# Mutational analysis of a nanobody interface

The target was a dinitrogenase iron-molybdenum cofactor biosynthesis domain-containing protein.

Target sequence: MRICIPVEDGEVSQHFGHTPEFAIFTVEGGKVVSKEMLRSPGHEPGLIPRLMEENGVDVVITGGLGRRAQDMFDEMGIRVVSGASGSVEDALRRFLDGTLVTGENICDH

Starting nanobody, numbered sequentially: QLQLVESGGGLVQAGGSMRLSCAASRNVLIYIMGWHRQAPGKQRELVAKIDNRKIDYADSVKGRFTISRDNTKNTVYLQMNSLKVEDTAVYYCAARGYGLDGYYWGQGTQVTVSS

This is the structural model for those sequences.
Amino acid sequence: MRICIPVEDGEVSQHFGHTPEFAIFTVEGGKVVSKEMLRSPGHEPGLIPRLMEENGVDVVITGGLGRRAQDMFDEMGIRVVSGASGSVEDALRRFLDGTLVTGENICDH
Amino acid sequence: QLQLVESGGGLVQAGGSMRLSCAASRNVLIYIMGWHRQAPGKQRELVAKIDNRKIDYADSVKGRFTISRDNTKNTVYLQMNSLKVEDTAVYYCAARGYGLDGYYWGQGTQVTVSS
Repeated sequence: MRICIPVEDGEVSQHFGHTPEFAIFTVEGGKVVSKEMLRSPGHEPGLIPRLMEENGVDVVITGGLGRRAQDMFDEMGIRVVSGASGSVEDALRRFLDGTLVTGENICDH
Repeated sequence: QLQLVESGGGLVQAGGSMRLSCAASRNVLIYIMGWHRQAPGKQRELVAKIDNRKIDYADSVKGRFTISRDNTKNTVYLQMNSLKVEDTAVYYCAARGYGLDGYYWGQGTQVTVSS
């Protein structure tokens, strides 16, 4: 299973479409086996969702994302957990432990 | 602290349909969600689960039952069609975190299929 988290200053980005980097974690048997960092490819519509699909991303954990990105992920069958906050590592750990607290989605224009 | 509350069970005639609901107290998207059942004198068995893009069904219910979720309501459903007497059981909503071996269980809802 591959999990993408947009990163801004070591924390879960609240602005998926404007984040500088993405962390992609590979999880096997409930454990993190690798971490990859990808630079943002740019801000053009659909570019980031296609990059996530091409990298075999199953889940996106983000603070927020725009409606278009949400629709594209839905069509691609990529699960989006929005309303996350805190450090990237804490958010991932809480997701795996089933304790991640999520708030409202923050739209990214 | 995840709480799961099942509803929608009851008595139904063979060949009939029923929809079970499971309301969750947390975002269902962080769990593998599923339905299990336990018939009298039998062990609890998996009926259906939804794990990201993958949906798995027990062979005995495939083509008759459909698991789905409504993320805006934190609710998971089991649509049961073409019900048979052998589908009679207590149905449990289940959730498992990806890093955990344990399950969170609901209290269960009785489904009784009469001939």

All structures and outcomes below are computed predictions, untested by experiment.

## CDR1 and CDR3 along the target's strand and helix

Step 1. Binding was evaluated for I30V, which was predicted to hurt it severely. In CDR1, I30 had rested against target V81, F95, G98 and L100, a largely hydrophobic patch, whereas the variant could not be placed reliably. Valine is one carbon smaller and may have left the patch underfilled. The starting sequence remained the working design.

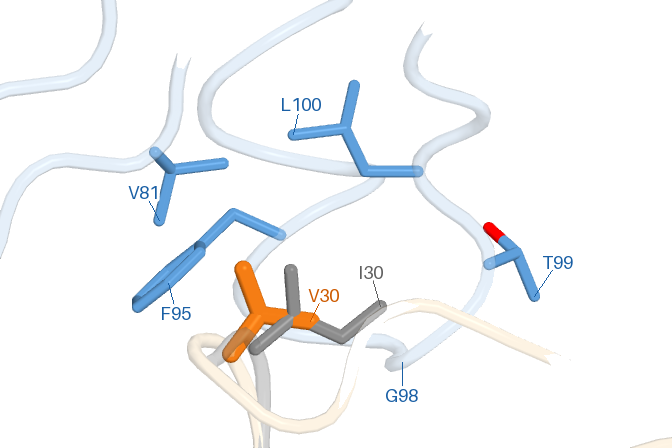
I30V overlaid on the earlier pose near target V81, F95, G98 and L100, with the old side chain gray, the new one orange and target residues blue. Throughout, dashed lines are the polar contacts of just the one model drawn; a bond that most other predictions lack is treated as absent in the text.

Step 2. The G97A/G102D variant, modelled with the target, was seemingly a stronger binder and became the working design. In CDR3, G97 had only grazed target L96, while A97 packed against target D97. Binder position 102 made no lasting contact in either form. The added methyl group offered a plausible explanation, but neither mutation was tested alone.

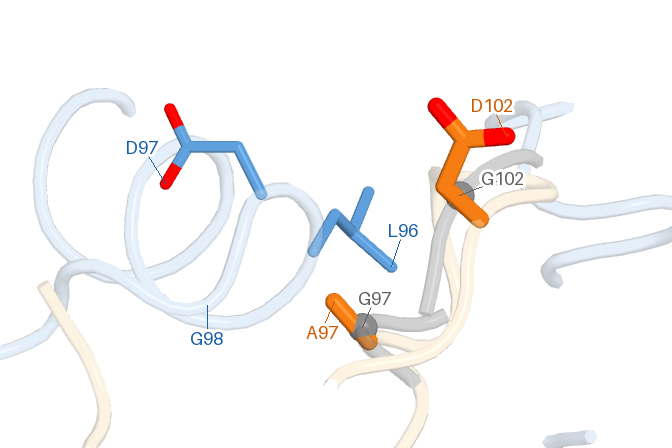
G97A and G102D, shown with target L96, D97 and G98.

Step 3. L29V was computed to be a strongly affinity-reducing change and was discarded. CDR1 residue L29 had lain against target strand residue R79 and hydrogen-bonded to it through the binder backbone. With valine, no dependable binding mode emerged. Its shorter, β-branched side chain may have reached R79 poorly or distorted the loop.

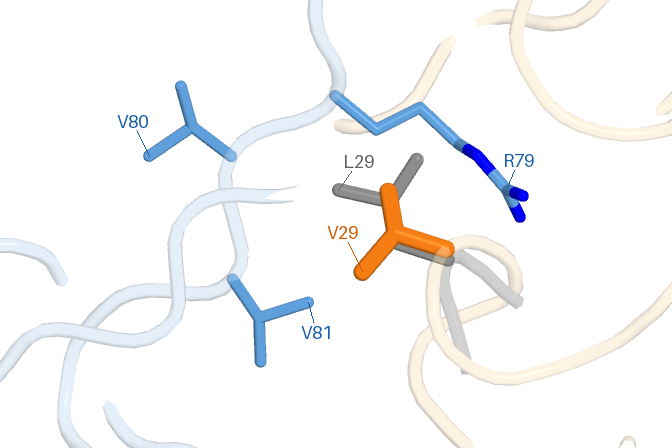
L29V, shown with target R79, V80 and V81.

Step 4. With Y98Q in place, the binder was expected to bind far more loosely, so tyrosine stayed. Y98 in CDR3 had contacted target M1, R79 and F95 and hydrogen-bonded to R79; the variant's placement was uncertain. Glutamine can also form hydrogen bonds, but probably could not replace the ring's reach and broad packing surface.

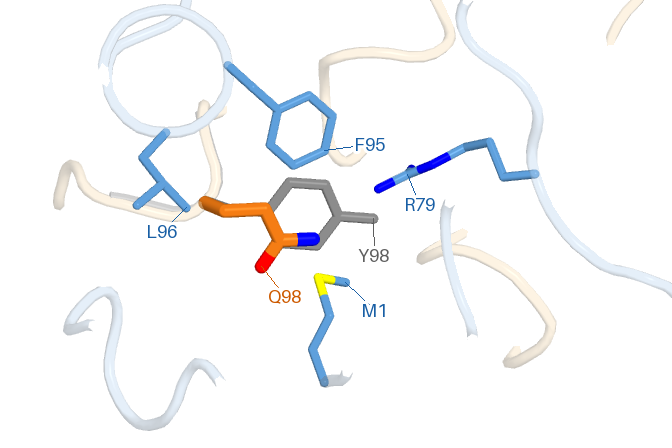
Y98Q, shown with target M1, R79, F95 and L96.

## The loops around target D58, R79 and D97

Step 5. N52Q greatly weakened predicted affinity and was not kept. CDR2 residue N52 had hydrogen-bonded to the backbone of target D58 and to target R79, against which it also packed. The variant had no well-defined pose, suggesting that this site could not accommodate an amide extended by one methylene.

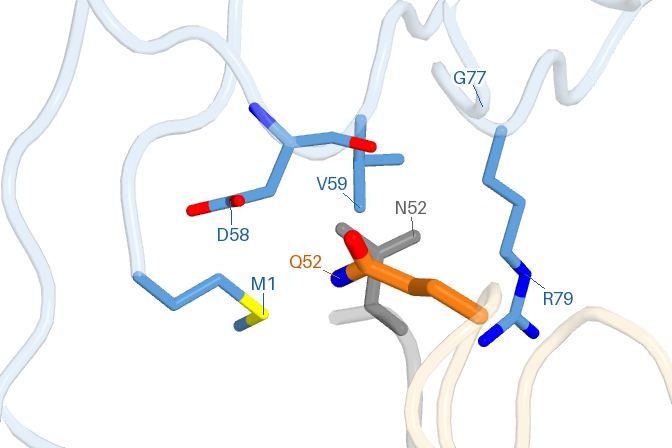
N52Q, shown with target D58, G77 and R79.

Step 6. According to the prediction, L100K bound better than the working design, and it was carried forward. Both side chains at this CDR3 position lay against target D97, although binder I30 lost its contact with target L100. A positive residue plausibly suited the acidic neighbour better than leucine did, even though no salt bridge appeared.

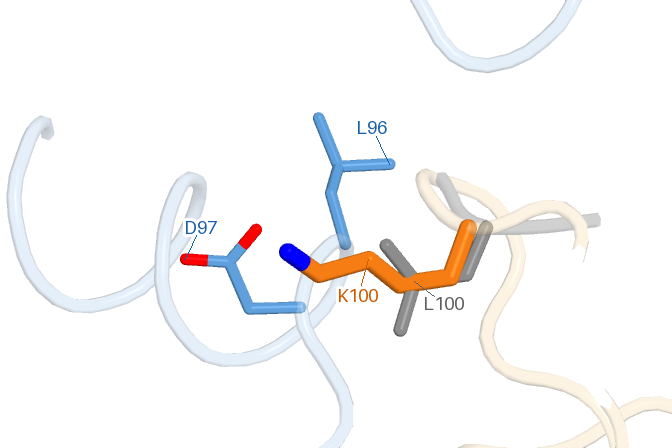
L100K, shown with target L96 and D97.

Step 7. Binding was evaluated for L29R, which hurt it in the model, so leucine was retained. Arginine preserved the packing and backbone hydrogen bond with target R79 and added a bond to the backbone of target V80. Binder N52 also gained one to the backbone of target D58. These additions did not explain the decline; placing a positive charge beside R79 may have outweighed them.

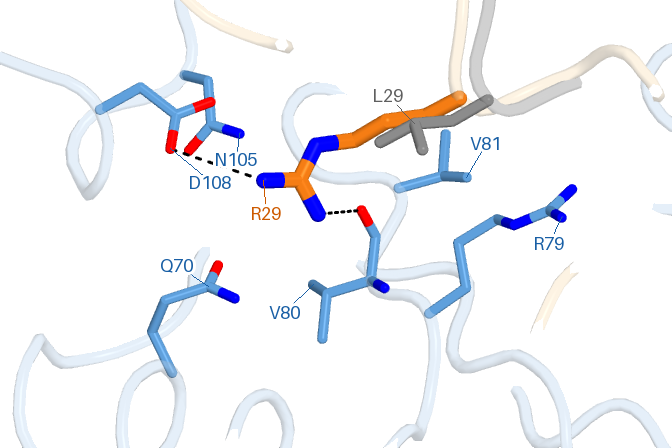
L29R, shown with target R79, V80 and V81.

Step 8. Modelled in the complex, I30V/K100P appeared to be a much weaker binder and was set aside. Binder I30 had covered target V81, F95 and G98, and K100 had touched target D97, but the variant's contacts could not be assigned. I30V had already been damaging alone, so any further cost of proline's rigid backbone remained unknown.

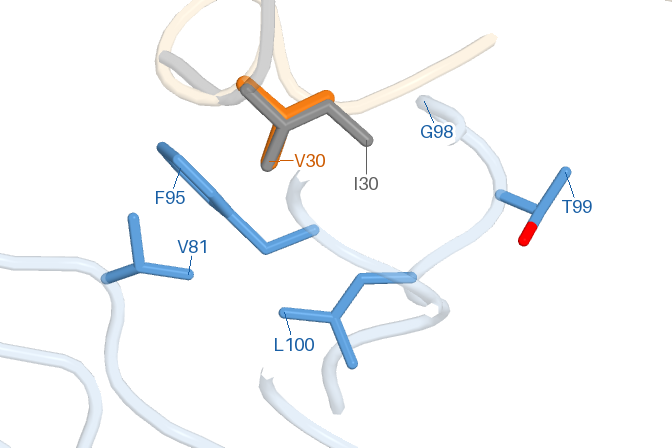
The I30V mutation of this pair, shown with target V81, F95 and G98.

Step 9. R26H/Y98L was predicted to be a strongly affinity-reducing combination and was dropped. R26 in CDR1 had hydrogen-bonded to the backbone of target G98, while binder Y98 had engaged target M1, R79 and F95. No convincing complex was obtained. Histidine has less reach than arginine, and leucine lacks tyrosine's ring and hydroxyl, so either mutation could have been responsible.

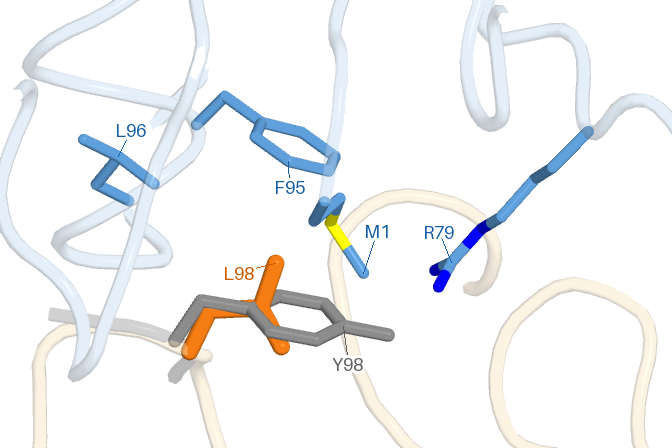
The Y98L mutation of this pair, shown with target M1, R79 and F95.

Step 10. Once D51Q was introduced, the modelled binder held the target far more loosely, and aspartate was kept. D51 in CDR2 had made no persistent target contact, yet the variant lacked a reliable pose. The contacts offered no explanation, although the aspartate may have supported the loop's shape.

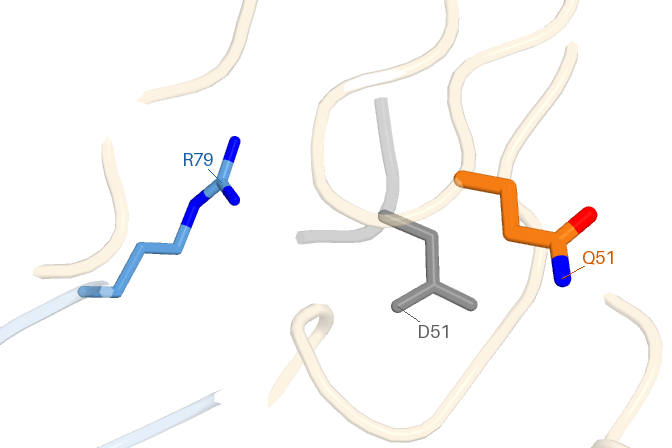
D51Q, shown with target R79.

## CDR3 at the helix end and its neighbouring loops

Step 11. G99S improved predicted affinity and joined the working design. Serine kept glycine's backbone-to-backbone hydrogen bond with target L96, packed against that residue and added bonds to the backbones of target L96 and D97. Binder Y98 also gained packing and a backbone bond with L96. Helix ends often expose carbonyl groups, which probably suited a small hydroxyl donor.

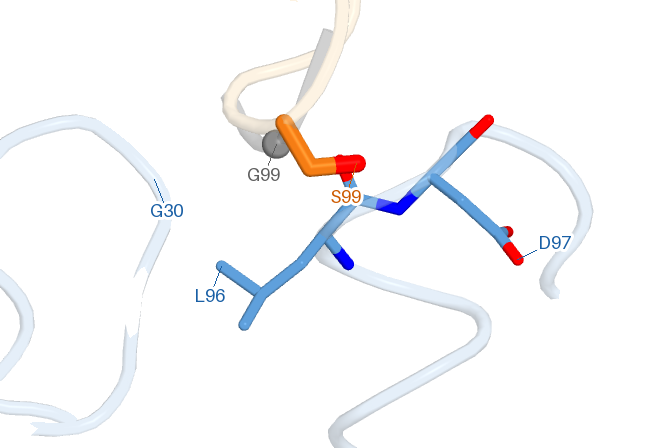
G99S, shown with target G30, L96 and D97.

Step 12. According to the prediction, A97Y bound far worse than the working design, which stayed unchanged. Binder A97 had fitted against target D97, whereas the tyrosine variant could not be positioned with confidence. The space beside the helix was probably too tight for an aromatic ring.

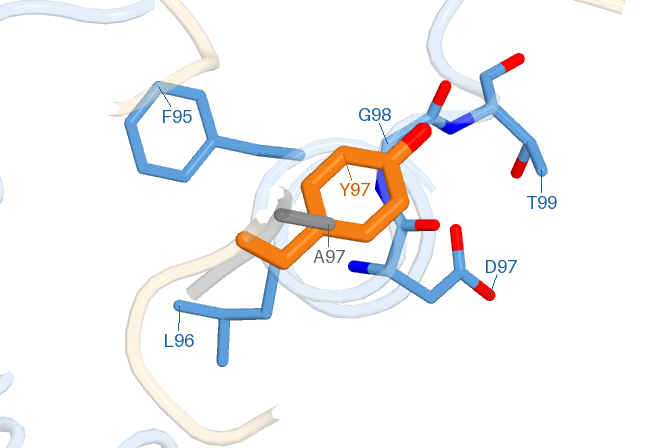
A97Y overlaid on the earlier pose, with target L96, D97 and G98.

Step 13. Binding was evaluated for N52G, which was predicted to help and was carried forward. By this stage, binder N52 was packing against and hydrogen-bonding to target D58. Glycine only brushed target R79, and binder R53 lost a bond to the backbone of target V57. These losses did not account for the gain. Together with N52Q, the result suggested that CDR2 benefited from less bulk or greater backbone freedom here.

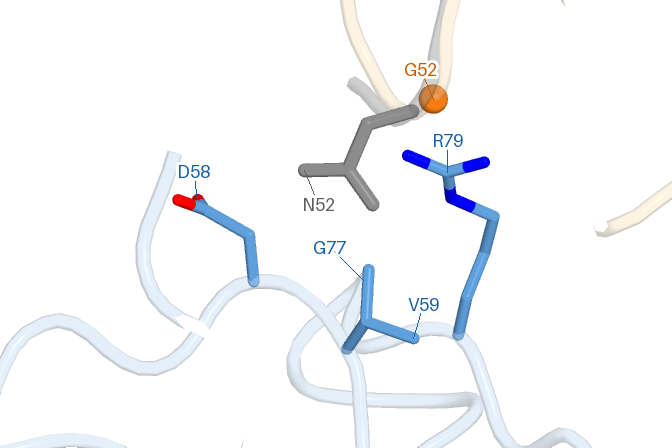
N52G, shown with target D58, G77 and R79.

Step 14. The modelled A97R variant was seemingly a far weaker binder and was rejected. Arginine retained alanine's contact with target D97 and also reached target G98, while binder S99 exchanged its bond to the D97 backbone for one to the side chain. Despite the complementary charge, arginine's bulk may have disturbed the fit of CDR3 against the helix end.

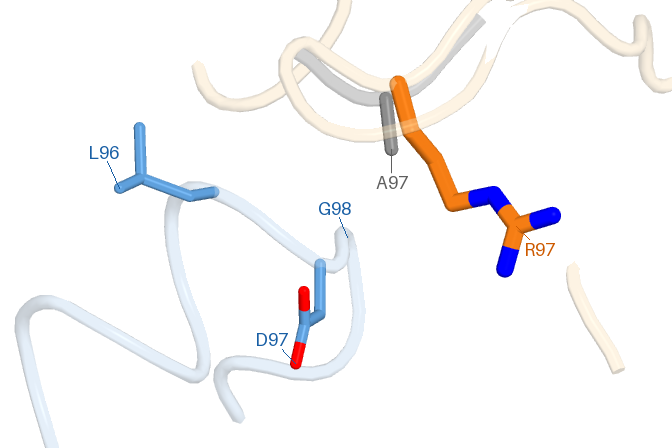
A97R, shown with target L96, D97 and G98.

Step 15. The double reversion A97G/S99G was a strongly affinity-reducing change in the model and was not adopted. It removed the methyl group that met target D97 and the serine side chain that bonded to the backbones of target L96 and D97. The binding mode became uncertain, perhaps because the glycines also made CDR3 more flexible.

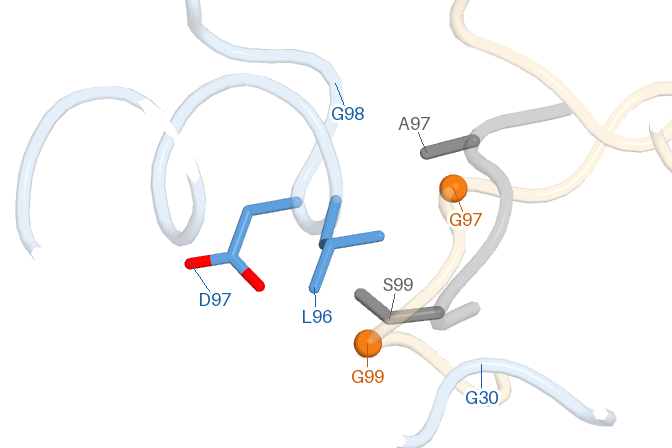
A97G and S99G, shown with target L96, D97 and G98.

Step 16. With Y31N/S99F, the binder was expected to bind much more loosely, and neither mutation was kept. Y31 in CDR1 had rested on target G98 and bonded to its backbone, while S99 had engaged target L96 and D97. No trustworthy pose remained. Asparagine may have been too short, or phenylalanine too bulky and nonpolar, but their effects were not separated.

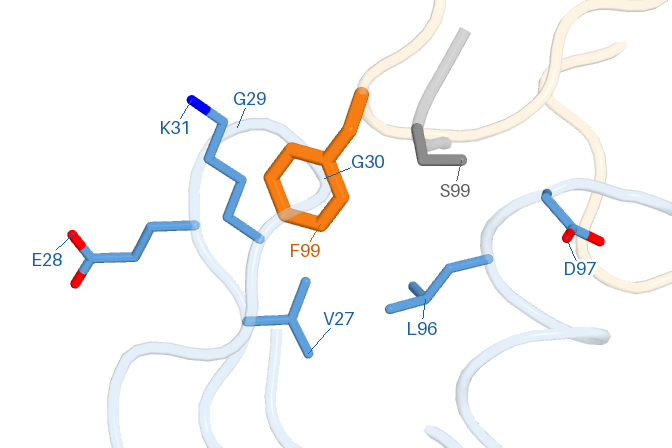
The S99F mutation of this pair overlaid on the earlier pose, with target G29, G30, L96 and D97.

Step 17. S99G alone weakened predicted affinity, so serine stayed. Glycine kept the backbone bond with target L96 but lost serine's other contacts. Binder Y98 gained packing against target R79 while losing its packing and backbone bond with L96. The decline was smaller than with A97G/S99G, suggesting that A97 also contributed, at least when position 99 was glycine.

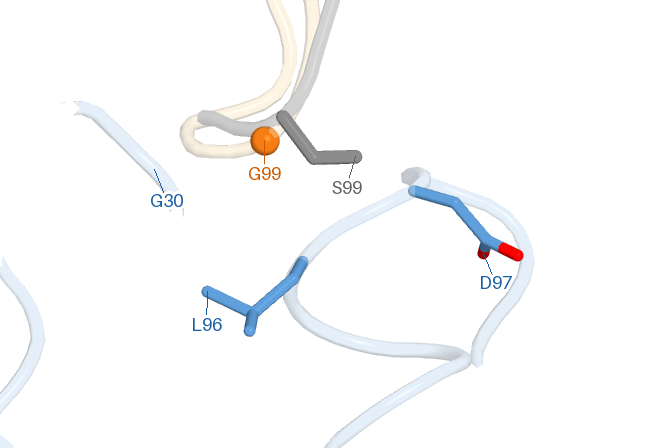
S99G, shown with target G30, L96 and D97.

## The whole interface

The best design was that of step 13, carrying N52G, G97A, G99S, L100K and G102D. It was predicted to bind far better than the starting nanobody, and its interface was modelled with confidence.

Final sequence: QLQLVESGGGLVQAGGSMRLSCAASRNVLIYIMGWHRQAPGKQRELVAKIDGRKIDYADSVKGRFTISRDNTKNTVYLQMNSLKVEDTAVYYCAARAYSKDDYYWGQGTQVTVSS

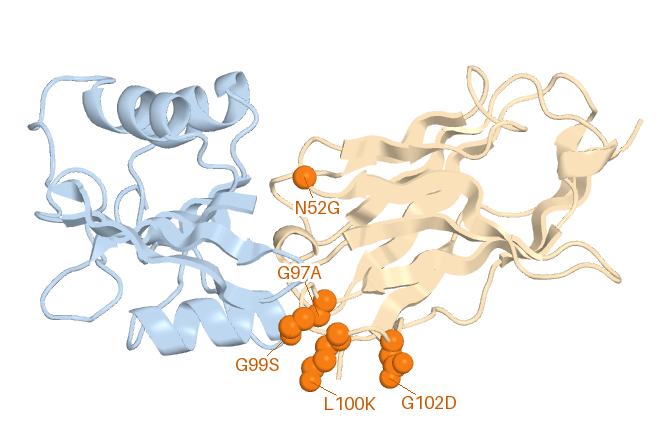
The final complex, with the target pale blue, the binder pale orange and side chains that differ from the start as orange spheres.

In CDR1, the predictions favored leucine at 29 against target R79 and isoleucine at 30 on the hydrophobic patch around target V81 and F95. Binder R26 and Y31 supplied hydrogen bonds to the backbone of target G98, although neither was varied alone. In CDR2, they favored D51 and a glycine at 52, beside an R53 that formed a salt bridge with target D58 in the final model.

In CDR3, they favored a close fit to the helix end: a small alanine at 97, tyrosine at 98 to cover target M1, F95 and L96 and bond to R79, serine at 99 to engage the target backbone, and lysine at 100 beside target D97. The contribution of binder D102 remained unresolved.

The predictions argued against valine at 29 or 30, arginine at 29, glutamine at 51, 52 or 98, and large side chains at 97. Added contacts did not rescue arginine at 29 or 97, so the modelled target appeared to reward a suitable size and charge at each site more than extra contact alone.